# Shaping a minibinder against 5-formyltetrahydrofolate cyclo-ligase

The starting design is a 73-residue minibinder that lays a loop and two helices against its target, 5-formyltetrahydrofolate cyclo-ligase from Chlamydiota. All structures and binding effects here are computed, not measured.

Target sequence: MTYTKNKIRKEFIKIRNEIPFTRRAIAEKKAFKKIYSLNFSKILSFAPKTKEINIWNLNKKLAFENKLYLPKTVANELQIYEITDLDTQLIKGKFNILEPDPSKCKKADSIDISCVLVPAIVFDKNNNRLGYGRGFYDRFLKDLTCPILGIGFLEQLSKNMLPIEKHDIKLNHLLLF

Starting binder: MVELDPKNPFNLIDDDDVEDYSELFNPRERRAFLRLLRRASSSGGSSRSSSAFFSSFQSLIRAASSRLREEEE

Computed backbone of the complex, before any changes:
Amino acid sequence: MTYTKNKIRKEFIKIRNEIPFTRRAIAEKKAFKKIYSLNFSKILSFAPKTKEINIWNLNKKLAFENKLYLPKTVANELQIYEITDLDTQLIKGKFNILEPDPSKCKKADSIDISCVLVPAIVFDKNNNRLGYGRGFYDRFLKDLTCPILGIGFLEQLSKNMLPIEKHDIKLNHLLLF
Amino acid sequence: MVELDPKNPFNLIDDDDVEDYSELFNPRERRAFLRLLRRASSSGGSSRSSSAFFSSFQSLIRAASSRLREEEE
């Protein structure tokens, strides 16, 4: 039910916002080490929002190695772009979030992706997640066959099962730090 | 390199993780963490990646985070 999902989102946004700096630093160091060690060749990562787990150092290394793809929301869909230089190929989009600048980087096809890193507000023990409710990831991920990894803090794991609808996409793994 | 286990949706906790997370904990929390790890080892190698292990580990992390948040404020 949408009301129930919104209540859970508010709870876990608060939990995520309250994670202290020292705790975040340890988690983010481990996220970099762990994700990089999996050695996927073409990674659709994300541009972390202010309170999301900060994987920018990972993104920088992946861009240098020609392995990084980042999403841009266009209307109600995700488009993906190959990113080789974080300093020149990103622009601040809506909500002051960095996204690919289409004039400076190449649009990619989802068939090129070997792994997807997905953020969320909250995850559950059955590899479900809740995001902000716009369905961008669920529609994009629907037809992908590569590993889909939920990335976040251990605090973002719900003890209760999340309310799930038929169109909600289940993740393959959770990497919580 | 640790590979993803399709039967276990959670990431494994290796020896480097033990060291890094121990830096987060005060002495009481660290003792609780080591007890959790000993129980997981006695139950088998995959216990560090199990749902039950992660529930206990998450509770410990939340307690440490609450303490650290008060110290930083």

The binder's N-terminal loop follows a target strand, hydrogen bonding to the backbone of Leu174 and Leu176. In and just before helix 1, binder aspartates pair with target Lys30. Helix 3 rests Phe54, Phe57 and Ile61 on target Leu154, then runs past target Pro20.

## Helix 3 and neighboring contacts

If the binder undergoes F54S, its complex is predicted to form less readily. Binder Phe54 lies against target Leu154, and the serine mutant cannot be placed reliably. A small hydroxyl side chain probably cannot cover the leucine as the ring does. The starting design is kept.

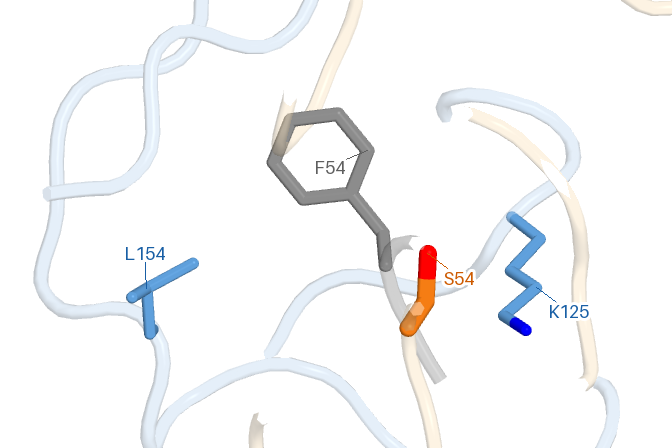
F54S near target Lys125 and Leu154, with the old side chain gray, the new one orange and target residues blue. Throughout, dashed lines are the polar contacts of just the one model drawn; only those that persist from model to model count as bonds in the text.

Predicted binding after P9Y+S55D is improved. Binder Tyr9 keeps proline's contact with target Asn127 and its backbone hydrogen bond to Leu174. Binder Ser55 only grazes target Lys125, whereas Asp55 forms a salt bridge with it. The charge pair is a plausible cause, though neither change is tested alone. This mutant becomes the best design so far.

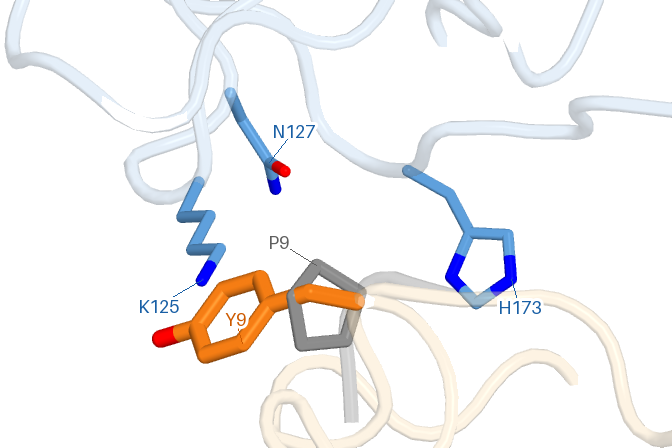
P9Y near target Lys125, Asn127 and His173.

As a result of Y21V+R69I, predicted affinity decreases sharply. Binder Tyr21 lies against target Ile26, Lys30 and Phe177, while binder Arg69 hydrogen bonds to the backbone of target Glu18. Valine lacks the ring's reach and isoleucine has no side-chain donor, so either change could explain why no convincing complex emerges.

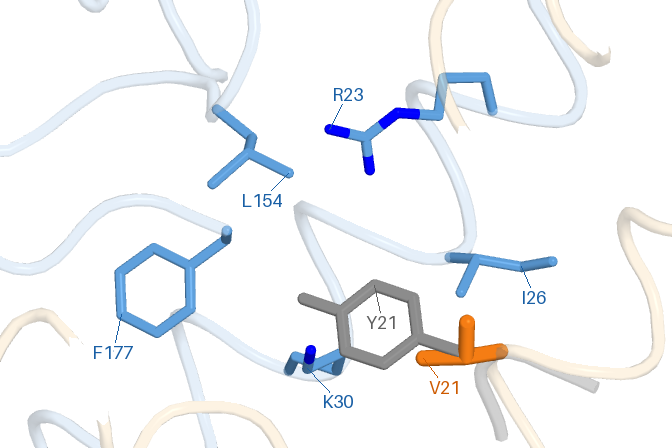
Y21V near target Arg23, Ile26, Lys30, Leu154 and Phe177.

With S51Q+S65E, the complex is expected to form far less readily. Binder Ser51 hydrogen bonds to target Lys125, and binder Ser65 touches target Pro20 and hydrogen bonds to Glu155. The mutant's placement is uncertain. Longer side chains may crowd these sites, and Glu65 may repel the target glutamate.

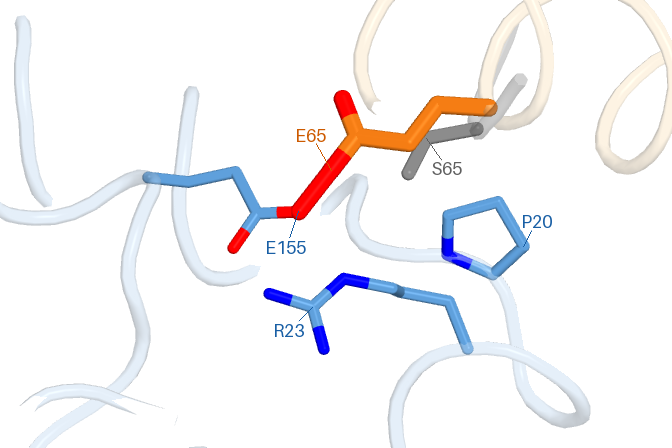
S65E near target Pro20, Arg23 and Glu155.

## The acidic stretch entering helix 1

Modelled binding after D16E is essentially unchanged. Binder Asp16 forms salt bridges with target Lys30 and Lys33, while glutamate keeps only the latter. This position's link to Lys30 thus appears dispensable. The change is not carried forward.

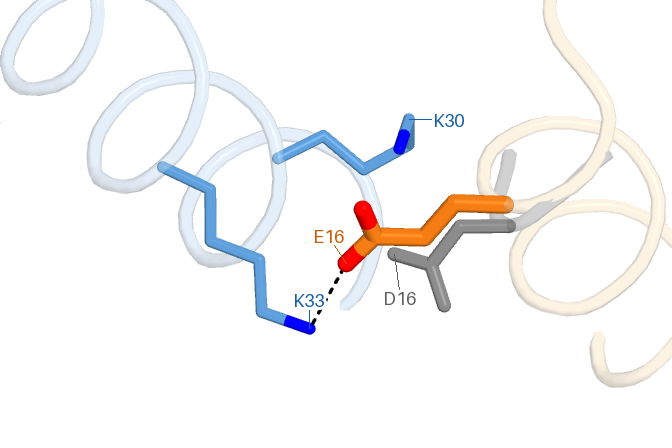
D16E near target Lys30 and Lys33.

As a result of D17Y+D20W, computed affinity falls steeply. Binder Asp17 pairs with target Lys30, and binder Asp20 with target Lys29, Lys30 and Lys33. The mutant finds no dependable binding position, probably because bulky, neutral rings cannot balance this cluster of positive charges.

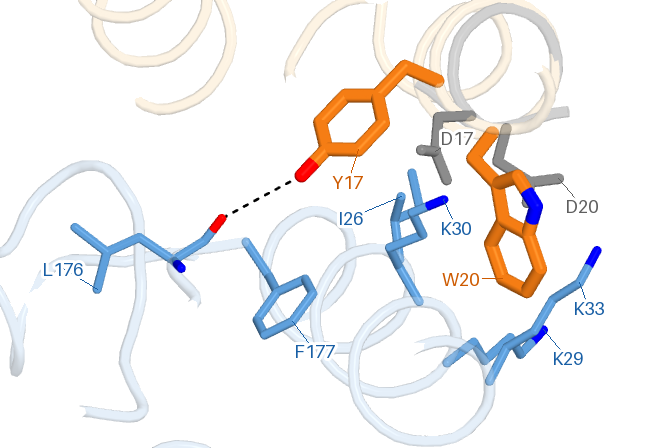
D17Y+D20W near target Ile26, Lys29, Lys30, Lys33, Leu176 and Phe177.

## The loop and the helical faces

If the binder takes N11F+E23M, the complex is predicted to form less readily. Binder Asn11 touches target Leu175 and hydrogen bonds to the Leu176 backbone, while binder Glu23 merely brushes target Ile26. Neither replacement makes a lasting contact. Binder Tyr9 also loses its backbone bond to target Leu174, and Tyr21 leaves target Phe177, suggesting a disturbance along the strand.

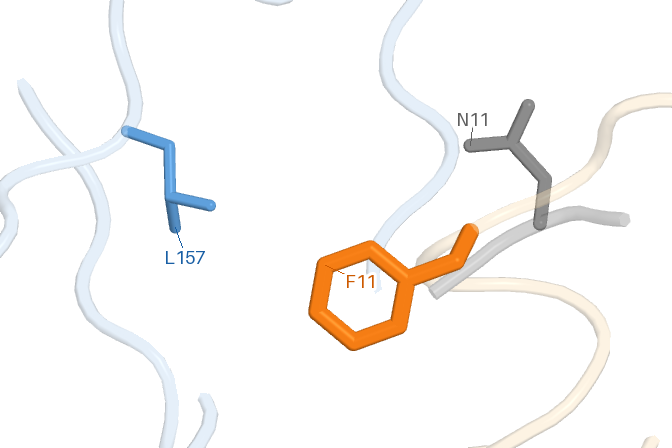
N11F near target Leu157, with the old binder superimposed on the new pose.

Predicted binding after F10M+I61E is greatly reduced. Binder Phe10 contacts target Lys125, Leu157 and Leu174, and binder Ile61 leans on target Arg23. The mutant has no well-defined placement. Glutamate might in principle pair with arginine, but lost nonpolar packing at either site may outweigh that benefit.

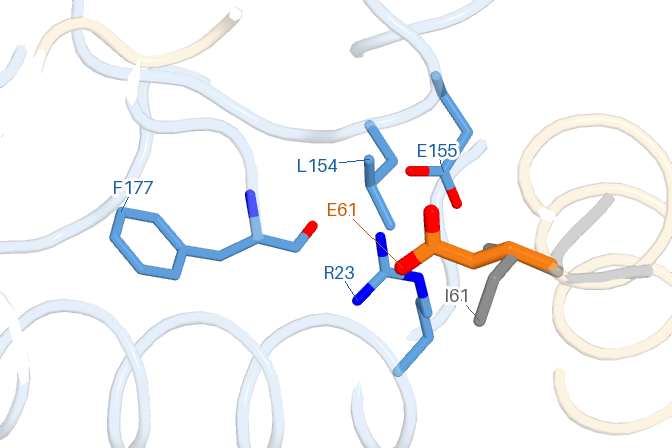
I61E near target Arg23, Leu154, Glu155 and Phe177, with the mutant superimposed on the earlier pose.

As a result of L24G+E72Q, modelled affinity decreases. Binder Leu24 rests on target Arg23 and Ile26, whereas glycine scarcely reaches Ile26. Binder Glu72 hydrogen bonds to target Thr22 and the backbone of Phe21 and Thr22, whereas glutamine only skims Pro20 and Phe21. Binder Ile61 gains contact with target Glu155, but Phe54 leaves target Leu154. Lost packing and lost hydrogen bonds may both contribute.

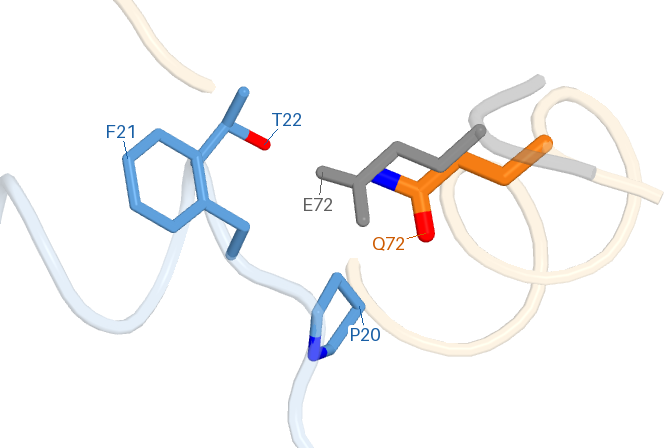
E72Q near target Pro20, Phe21 and Thr22.

With D17N+E72V, the complex is expected to form much less readily. Asparagine lacks the charge that pairs binder Asp17 with target Lys30, and valine cannot reproduce the hydrogen bonds from binder Glu72 to target Phe21 and Thr22. Either loss could explain why this mutant cannot be positioned with confidence. The best design so far still carries only P9Y+S55D.

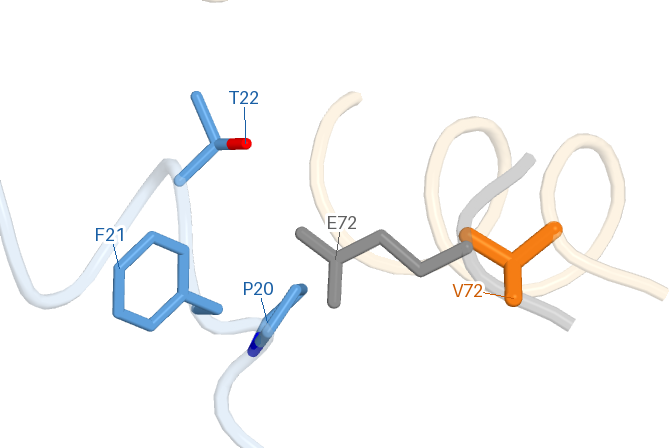
E72V near target Pro20, Phe21 and Thr22.

Computed binding after D16L is improved. The salt bridges from binder Asp16 to target Lys30 and Lys33 disappear, and leucine hardly meets Lys30, so local contacts do not explain the gain.

Elsewhere, binder Asp5 gains a backbone hydrogen bond to target His173, and binder Asp15 pairs with target Lys34. Binder Tyr9 trades its backbone bond with target Leu174 for packing, while Phe10 and Asn11 lose their packing against target Lys125 and Leu175, respectively. The benefit may come from this resettling of the loop. D16L joins the best design so far.

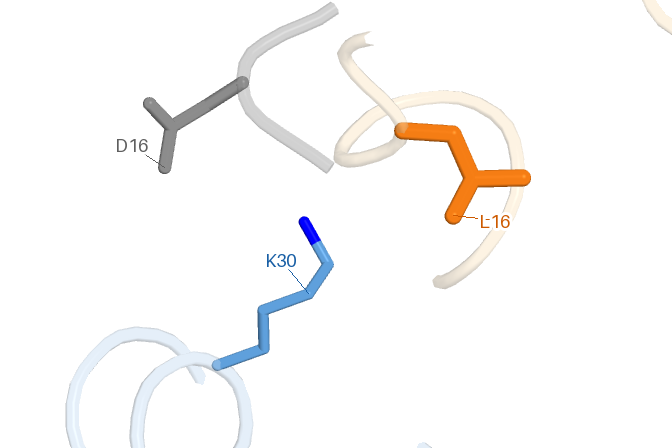
D16L near target Lys30, with the old binder superimposed on the new pose.

## Along helix 3

As a result of D55E+R69K, predicted affinity decreases. Binder Glu55 keeps the salt bridge to target Lys125 and adds packing against it, and binder Leu4 gains contact with target Phe40. Binder Lys69 touches target Pro20 but lacks arginine's hydrogen bond to the Glu18 backbone. That loss may outweigh the gains, although the longer acid could also be responsible.

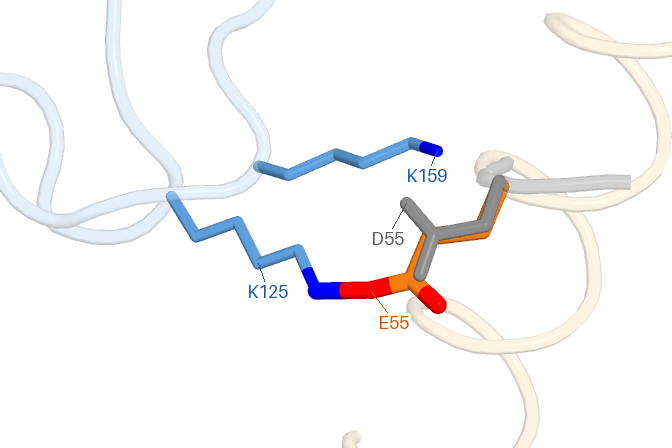
D55E near target Lys125 and Lys159.

If the binder undergoes N11Y+Q58F, the modelled complex forms less readily. Binder Asn11 now only grazes target Lys34, and tyrosine finds no stable partner. Binder Phe58 keeps glutamine's packing against target Leu154 and Glu155 but loses its hydrogen bonds to the Leu154 and Leu157 backbone. Binder Asp15 also loses its bridge to target Lys34. Added packing by binder Phe54 and Arg69 apparently cannot repay these polar losses.

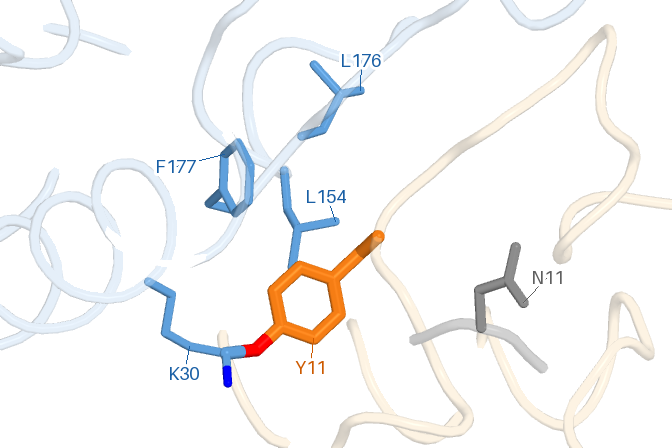
N11Y near target Lys30, Leu154, Leu176 and Phe177, with the old binder superimposed on the new pose.

Predicted binding after S65L is severely reduced. Binder Ser65 sits against target Pro20, and the leucine mutant yields no trustworthy arrangement. This isolated change, together with the earlier mutant containing S65E, suggests that the site has room for only a small side chain.

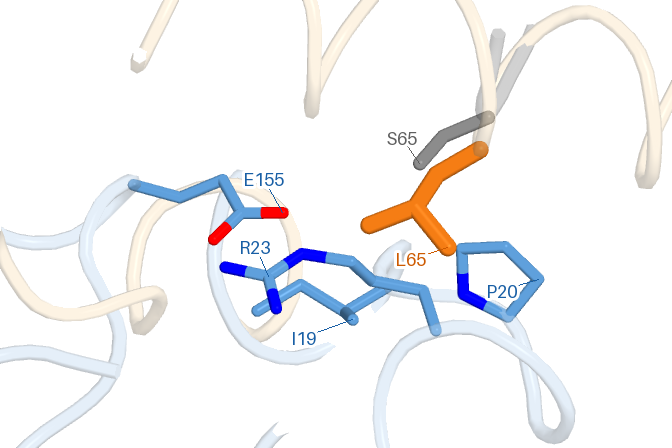
S65L near target Ile19, Pro20, Arg23 and Glu155, with the mutant superimposed on the earlier pose.

## The loop beside the target strand

As a result of F10G+L12D, computed affinity increases greatly. In the best design so far, neither binder Phe10 nor Leu12 holds a steady target contact. Gly10 lightly touches target Lys34, Leu174, Leu175 and Phe177, and Asp12 has no lasting partner.

Binder Tyr9, however, gains packing and a backbone hydrogen bond with target Leu176, and binder Asp20 settles against target Lys30. The links from binder Asp5 to target His173 and from Asp15 to target Lys34 are lost. Glycine's flexibility may let the loop fit the strand better, or aspartate may favor this loop shape; their effects cannot be separated. Both changes are kept.

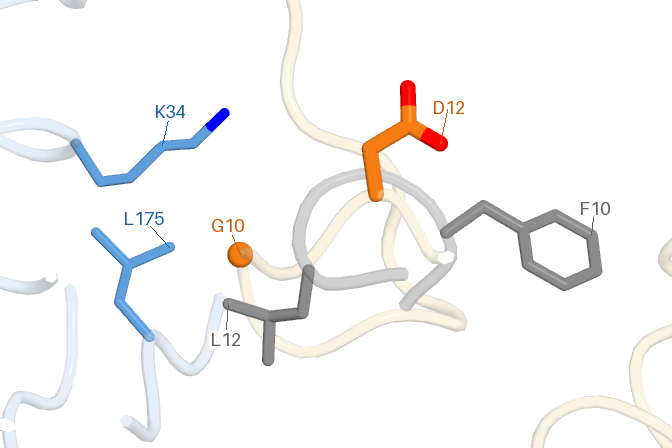
F10G+L12D near target Lys34 and Leu175, with the old binder superimposed on the new pose.

## The whole interface

The best design overall carries P9Y+F10G+L12D+D16L+S55D. Its interface is modelled with confidence, and it is predicted to bind far better than the start.

Final binder: MVELDPKNYGNDIDDLDVEDYSELFNPRERRAFLRLLRRASSSGGSSRSSSAFFDSFQSLIRAASSRLREEEE

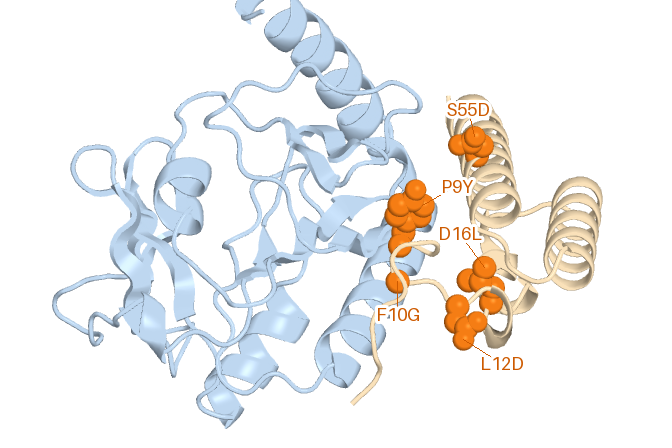
The final complex, with the target pale blue, the binder pale orange and side chains that differ from the start as orange spheres.

The predictions favor a loop that hydrogen bonds to the backbone of target Leu176, here through Tyr9 and Asn11, with Gly10, Asp12 and Leu16 alongside. On helix 1, they favor acidic Asp20 facing target Lys30, with large side chains such as Tyr21 and Leu24 covering target Ile26 and Arg23.

On helix 3, they favor aromatic Phe54 beside Phe57 on target Leu154, Asp55 opposite target Lys125, nonpolar Ile61 against target Arg23, and small Ser65 at target Pro20. Binder Gln58 and Arg69 supply hydrogen bonds to the target backbone.

The clearest things to avoid are serine at binder position 54 and bulk at 65. Paired changes also argue, less specifically, against aromatic residues at binder positions 11 and 58 and against removing the acids at 17, 20 and 72.